# Substitutions in a minibinder against a cyanovirin-N domain-containing protein

An extended, largely apolar strand poses a double problem: a binder must satisfy its backbone hydrogen bonds while fitting around its side chains. The target, a cyanovirin-N domain-containing protein from Sordariomycetes, presented such a strand alongside aromatic residues and a glycine-rich loop. All structures and binding outcomes here were computed, and none came from an assay.

Target sequence: MLFGRDFIPTVLALALSATSAEATIAIGTAAGFNVMWVDGTDPCRWTRINNQPDNPCNIHLANGLSGNGFKYMLEGCGGPLWLVNDDGSFNSNCRSASANLACNVHRTYLC

Starting 89-residue minibinder: MSKMEKTLDFMTELLLAGEANMIEVEVTASDGKTFDFRLIQDENGDFYLYAFNKDKKDEDFVEAVKQQKEIMKKLEKKYGKKFHIILQN

Structure prediction before any mutation:
């Protein structure tokens, strides 16, 4: 029995990362929180996503990042991560990028 | 090949060619119910298919996921890359 039901697939979106000079967003941990900030700006001014034991994906930020004023959402937990813009559009893929920074901020990804 | 297989194969080729970073596909059941799937590559070039539904035990969703898993086994052989599926709410 190869198929019990037929499905119709429709491609809705082909997402491409911008190749222009958009901000790179850092993901990590600090002070018991999952956090993000604009890479290349002061990591001590991170933005809280949620508490560290909790899944950091699909969390609406209360405020834009101090480095650029924009809100982002992390997606893809359980596998490779990607970042979406506040309007839900694809921003970028994330890659592993571990570093220990000032203020006991621990970076784990760059997007 | 089924429409599902042709579509996932097409999406895989686009990702491998660098023509997309993530591809979203809507899968429609016979009663018009739809499920969202997204295909992406990890840093090693292996594929992850994210399958979204609030009711992960919905019979059509379970069948759609099963069909995707069967197709992915064929594509693993064709492309020499691992395929994973992740269920999301």
């Amino acid at each position: 029995m190869l198929f019990g039901r037929d499905f119709i697939p429709t491609v809705l979106a082909l997402a491409l990362s911008a190749t222009s000079a958009e901000a790179t967003i850092a993901i990590g941990t600090a002070a018991g929180f999952n956090v993000m900030w604009v890479d290349g700006t002061d990591p001590c001014r991170w933005t809280r996503i949620n508490n560290q034991p909790d899944n950091p994906c699909n969390i609406h930020l209360a405020n834009g990042l101090s480095g650029n004023g924009f809100k982002y959402m992390l997606e893809g937990c359980g596998g490779p991560l990607w970042l979406v813009n506040d309007d839900g559009s694809f921003n970028s893929n994330c890659r592993s990028a571990s570093a220990n920074l000032a203020c006991n901020v621990h970076r784990t990804y760059l997007c | 090949m089924s429409k599902m297989e042709k579509t996932l194969d097409f999406m895989t080729e686009l990702l491998l060619a660098g023509e997309a970073n993530m591809i979203e596909v809507e899968v429609t059941a016979s009663d018009g119910k739809t499920f969202d799937f997204r295909l992406i590559q990890d840093e090693n070039g292996d594929f992850y298919l994210y399958a979204f539904n609030k009711d992960k035990k919905d019979e059509d969703f379970v069948e759609a996921v099963k069909q995707q898993k069967e197709i992915m086994k064929k594509l693993e052989k064709k492309y020499g890359k691992k395929f994973h599926i992740i269920l999301q709410n």

In the starting model, binder strand 1 paired with the target between Ile8 and Ala15. Binder helices 1 and 2 flanked target Phe7, while the remaining strands faced target Gly76–Trp82. Each variant was built on the incumbent, the best binder so far, and its substitutions were kept only if predicted binding improved.

## 1. Thr7Tyr, Thr28Ile, Ile86Tyr

Predicted affinity showed a large decline from the starting design. Binder Thr7 had rested against target Pro9, Thr28 had paired with target Ile8, and Ile86 had touched target Gly78. Three larger side chains may have crowded the interface, but no reliable complex emerged to show this.

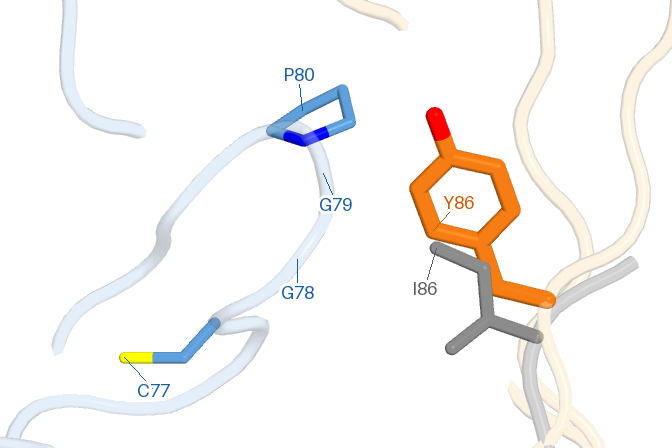
Ile86Tyr, with the old side chain gray, the new one orange and target Cys77–Pro80 blue. Dashes in these pictures mark polar contacts in a single prediction; some don't hold up in repeat predictions, and the text doesn't count them.

## 2. Asn21Thr

With Asn21Thr, predicted binding went down. At the start of binder strand 1, asparagine had hydrogen-bonded to both the backbone and side chain of target Ser17. The shorter, branched threonine probably could not reproduce this arrangement, although its placement was uncertain.

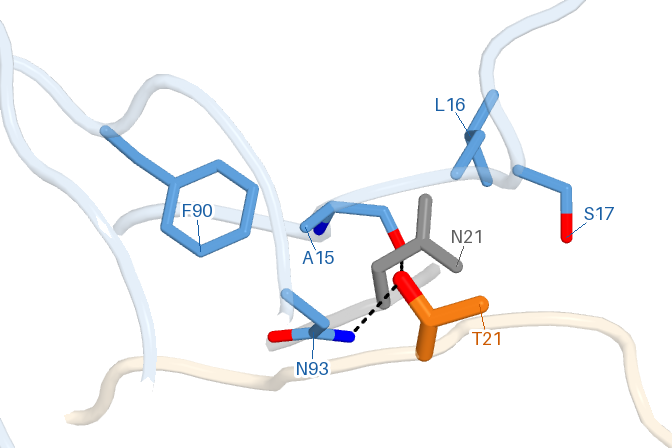
Asn21Thr beside target Ala15–Ser17, Phe90 and Asn93.

## 3. Glu19Tyr, Thr28Leu, Ile86His

This variant was expected to bind far more weakly than the incumbent, and its docking was unresolved. Binder loop residue Glu19 had only grazed target Leu16. Positions 28 and 86 had also changed in variant 1, casting suspicion on them without isolating either.

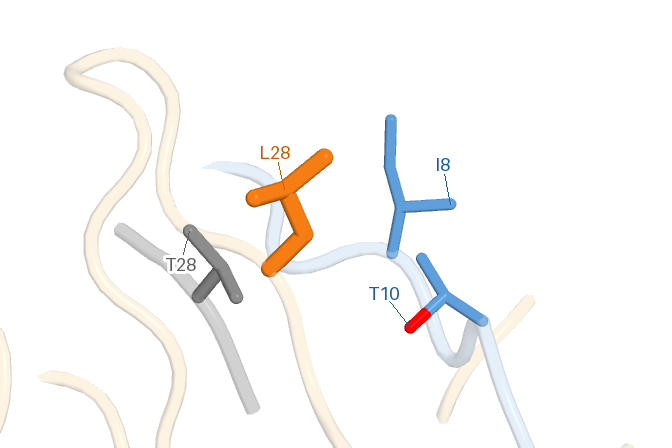
Thr28Leu beside target Ile8 and Thr10.

## 4. Asp42Leu

In brief, the prediction for Asp42Leu was far worse. The aspartate, on binder strand 2, had lain against target Pro80. Its carboxylate may have supported the adjoining binder loop, but without a dependable pose the cause remained open.

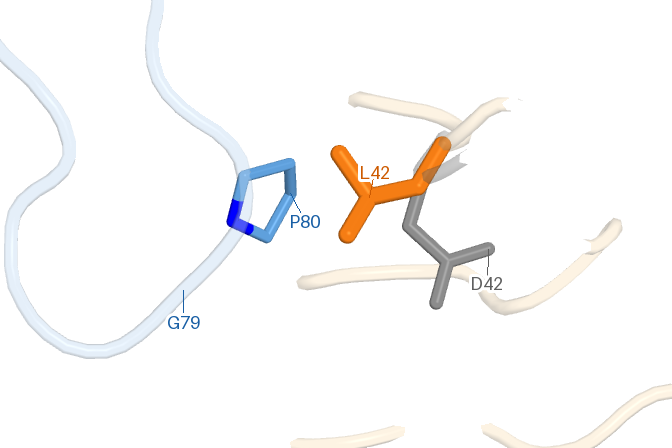
Asp42Leu laid onto the incumbent's pose, near target Gly79 and Pro80.

## 5. Glu19Ile, Glu43Leu, Ala64Trp

Computed affinity declined steeply from the incumbent, leaving no well-defined complex. Leucine could not supply side-chain hydrogen bonds to target Ser96, the partner of binder Glu43. Tryptophan was plausibly too large for the space where binder Ala64 met target Phe7.

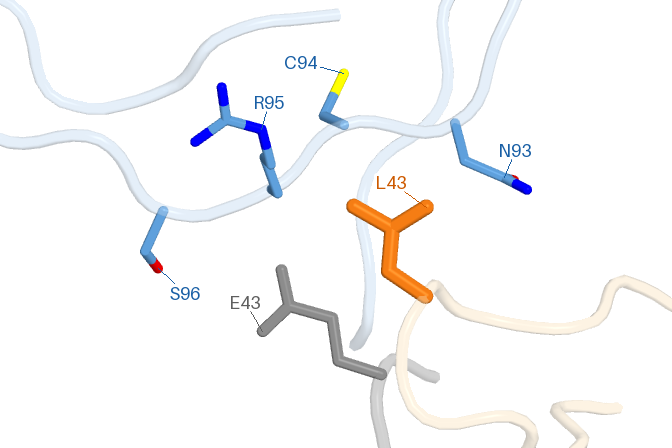
Glu43Leu beside target Asn93–Ser96.

## 6. Arg38Gln

Modelled binding fell sharply with Arg38Gln. The arginine, on binder strand 2, had formed a salt bridge with target Glu75. Glutamine removed both charge and reach, and the uncertain pose could not show which mattered.

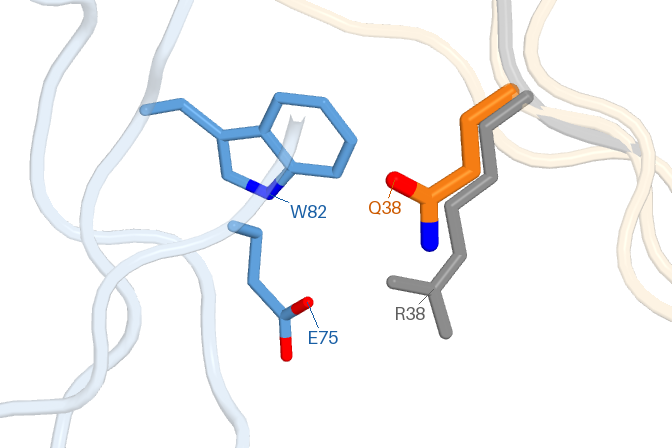
Arg38Gln with target Glu75 and Trp82.

## 7. Met22Gln, Glu24Leu

This variant was predicted to bind more strongly and became the incumbent. Both strand 1 positions kept their backbone pairing. Binder Gln22 lay against target Trp82 and Phe90, whereas methionine had met Ala15 and Phe90. Binder Leu24 gave target Leu12 an apolar neighbour in place of a carboxylate. Either substitution could have helped. The salt bridge from binder Arg38 to target Glu75 disappeared, suggesting that it was dispensable.

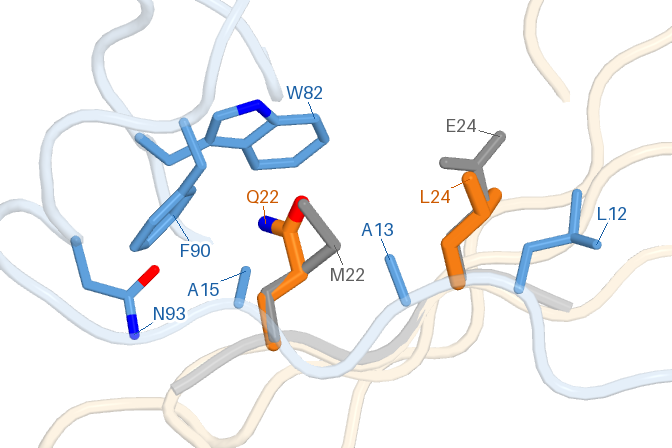
Met22Gln and Glu24Leu with target Leu12, Ala13, Ala15, Trp82, Phe90 and Asn93.

## 8. Val25Ser, Thr28Val, Glu43Tyr

The computed verdict was far worse. Binder Ser25 exchanged valine's packing along target Pro9–Val11 for a hydrogen bond to the Thr10 backbone. Binder Tyr43 lost the bonds to target Ser96, while Val28 preserved strand pairing. The lost packing and lost loop contacts were both plausible causes.

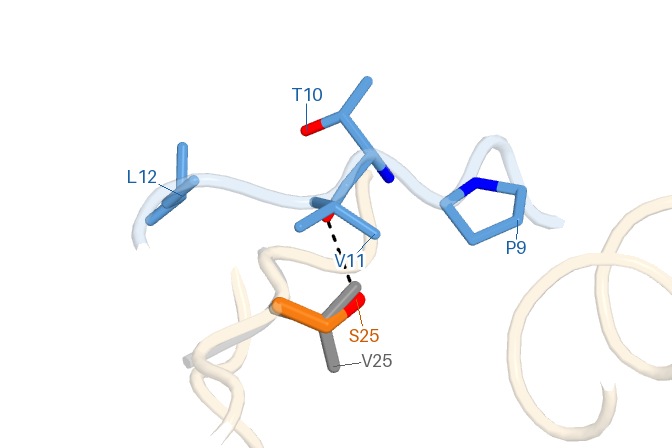
Val25Ser beside target Pro9–Leu12.

## 9. Glu19Gln, Leu24Phe, Ala29Met

Predicted affinity dropped far below the incumbent's. Binder Phe24 packed against target Ala13 and Ala15 instead of Leu12, Met29 still met target Phe7, and Gln19 remained peripheral. Added bulk may have strained the fit, but the contacts did not explain so large a loss.

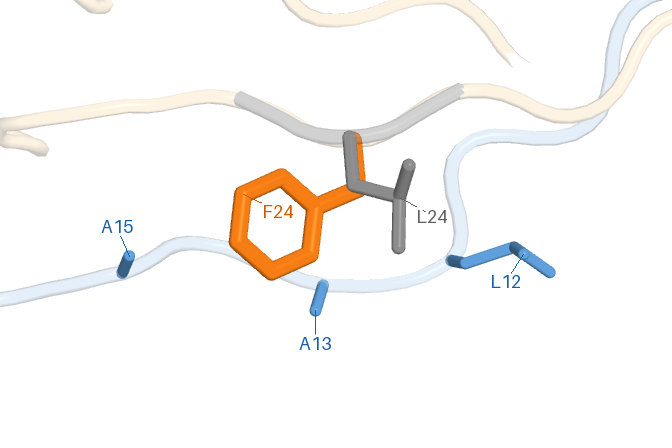
Leu24Phe with target Leu12, Ala13 and Ala15.

## 10. Val25Leu

With Val25Leu, modelled binding went up, and the substitution was carried forward. Leucine retained contact with target Pro9 and Thr10 but not Val11. On binder helix 1, Met4 now reached target Pro9 and Met11 reached target Val11, so the benefit may have come from repacking between helix and strand.

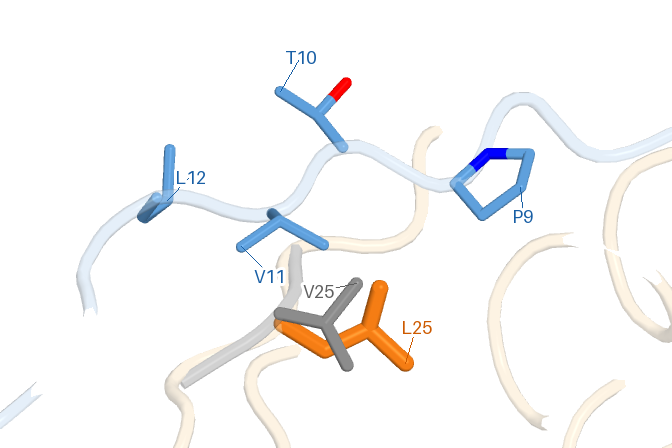
Val25Leu beside target Pro9–Leu12.

## 11. Met4Leu, Asn21Lys, Glu43Asp

Weaker binding than the incumbent's was expected of this variant. Binder Lys21 lost the hydrogen bonds to target Ser17, and the shorter Asp43 lost those to target Ser96, touching Arg95 instead. Binder Leu4 no longer reached target Phe7. This comparison alone could not apportion the decline.

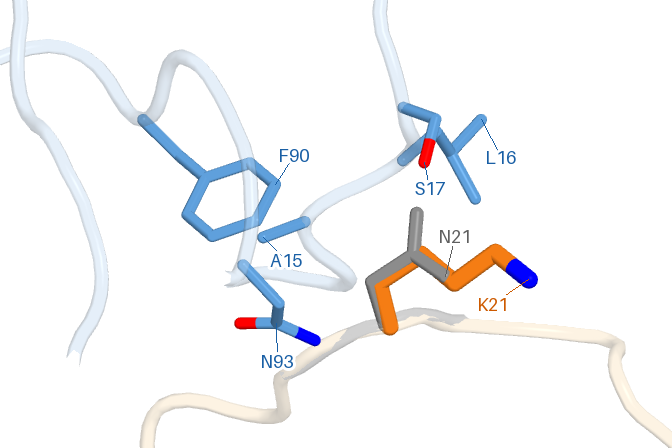
Asn21Lys with target Ala15–Ser17, Phe90 and Asn93.

## 12. Met4Leu

In a word, the prediction for Met4Leu alone was neutral, and the incumbent stayed. Leucine kept target Pro9 and gave up Phe7 at little apparent cost. The decline in variant 11 therefore probably arose at binder position 21, 43 or both.

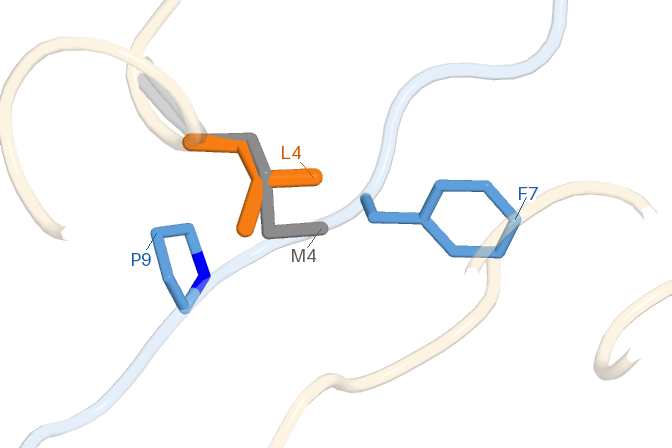
Met4Leu with target Phe7 and Pro9.

## 13. Leu25Asp, Glu59Asn

Computed affinity showed a large decline, with no trustworthy binding mode. Aspartate put a charge where leucine had covered target Pro9 and Thr10, which would probably be costly to desolvate. Asparagine also removed the charge with which binder helix 2 residue Glu59 had engaged target Arg5.

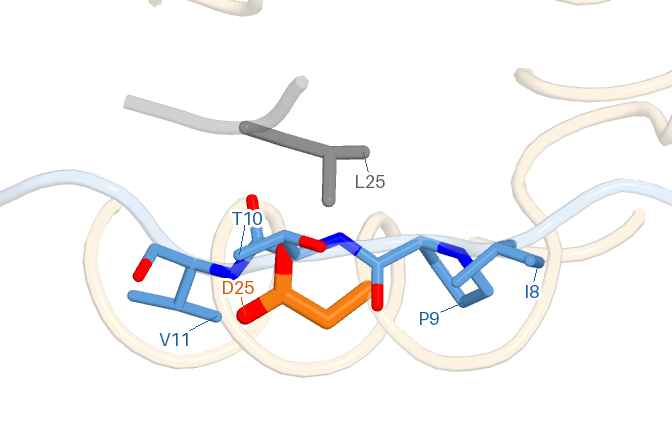
Leu25Asp laid onto the incumbent's pose, beside target Ile8–Val11.

## 14. Glu26Phe

Predicted binding went down steeply with Glu26Phe. Backbone pairing with target Thr10 survived, but side-chain packing moved from target Leu12 to Thr10. Binder Asn21 and Gln22 formed new backbone bonds to target Leu14, and a bond to target Ser17 was lost, suggesting that the ring had distorted pairing further along the strand.

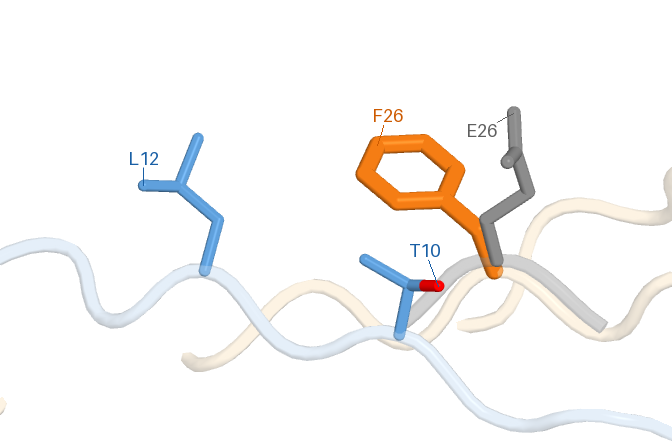
Glu26Phe with target Thr10 and Leu12.

## 15. Leu24Met, Glu26Pro, Val27Phe

This variant was expected to bind much more weakly and could not be placed reliably. Proline lacks an amide hydrogen and probably disrupted pairing with target Thr10. The substitutions facing target Ala13 and Phe7, at binder positions 24 and 27, may also have contributed.

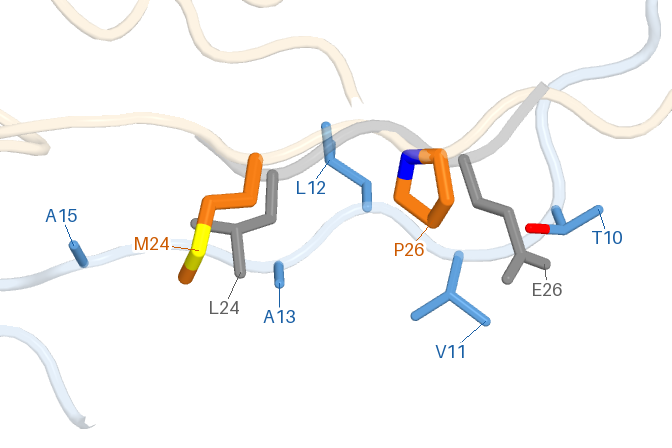
Leu24Met and Glu26Pro beside target Thr10–Ala13 and Ala15.

## 16. Asn21Asp, Leu25Phe, Arg38Glu

Overall, the prediction was far worse. Binder Asp21 preserved asparagine's contacts, but Phe25 lost its packing against target Pro9 and Thr10. Binder Glu38 only brushed target Trp82, against which arginine had rested. These packing losses seemed the likelier cause, although added negative charge could not be excluded.

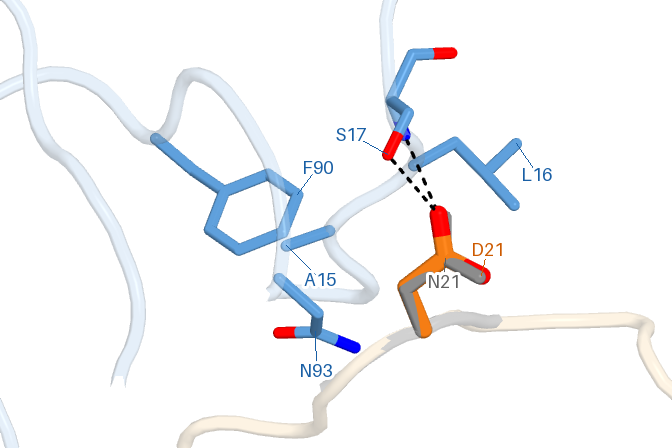
Asn21Asp with target Ala15–Ser17, Phe90 and Asn93.

## 17. Met4Ala, Leu25Val, Ile86Val

Predicted affinity improved over the incumbent, and all three substitutions were kept. Binder Ala4 and Val25 both retained target Pro9, while Val86 settled against target Gly78, which isoleucine had by then only grazed. On binder helix 1, Lys3, Leu8 and Phe10 gained contacts with target Ile8, Pro9 and Val11, respectively. Smaller side chains may have let the helix sit closer. Because Val25Leu alone had helped earlier, the reversal could not itself be credited.

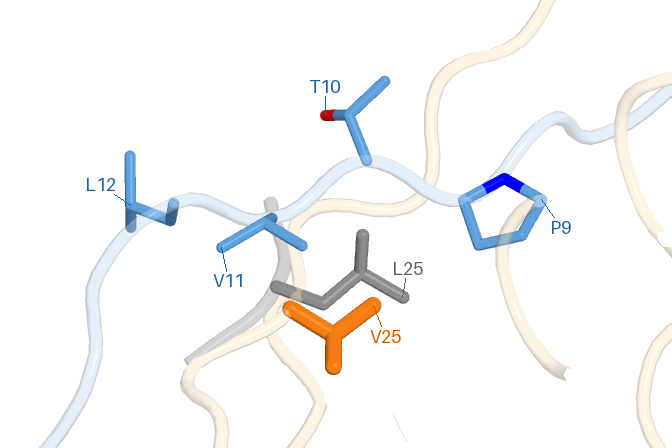
Leu25Val beside target Pro9–Leu12.

## 18. Asp42Asn, Ala64Leu, Gln88Leu

Modelled binding fell greatly, and the complex became uncertain. Leucine could not replace the hydrogen bond from binder Gln88, on strand 4, to the backbone of target Cys77. Extra bulk against target Phe7 and removal of the binder's Asp42 charge echoed variants 5 and 4, so any of the three could have been responsible.

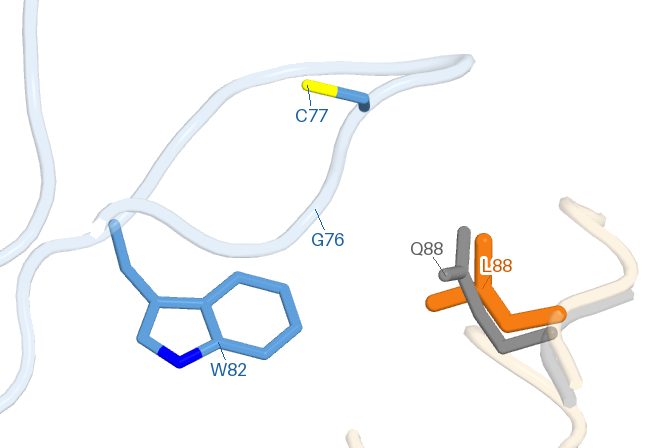
Gln88Leu with target Gly76, Cys77 and Trp82.

## The final design and the target's preferences

Variant 17 was the overall best, with far better predicted binding than the start and a confidently modelled interface. Its net substitutions were Met4Ala, Met22Gln, Glu24Leu and Ile86Val.

Final sequence: MSKAEKTLDFMTELLLAGEANQILVEVTASDGKTFDFRLIQDENGDFYLYAFNKDKKDEDFVEAVKQQKEIMKKLEKKYGKKFHIVLQN

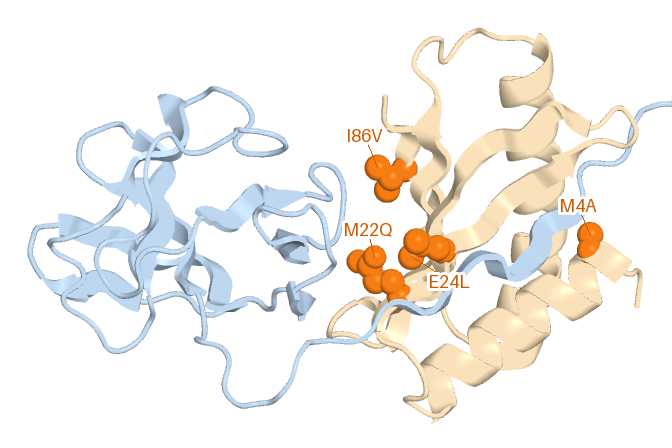
The final complex, with the target pale blue, the binder pale orange and side chains differing from the start as orange spheres.

The predictions favored an unbroken binder strand, positions 21–28, paired with target Ile8–Ala15. Valine or leucine suited position 25 against target Pro9, and Gln22 and Leu24 helped as a pair. Helix 1 supplied further apolar cover, with small side chains at positions 4 and 86 favored in combination. Binder Val27, Ala29 and Ala64 accommodated target Phe7.

Around this core, the predictions favored keeping the binder's polar residues: Asn21 at target Ser17, Glu26 opposite target Thr10, Arg38 against target Trp82 and Asp42 beside target Pro80. Single substitutions supported each of these. Support for binder Glu43 at target Ser96 and Gln88 at target Cys77 came only from combined changes.

The predictions disfavored phenylalanine at binder position 26 and leucine at 42. Less directly, they argued against proline in the pairing strand, polar or aromatic residues at 25, replacement of Thr28, and added bulk around target Phe7.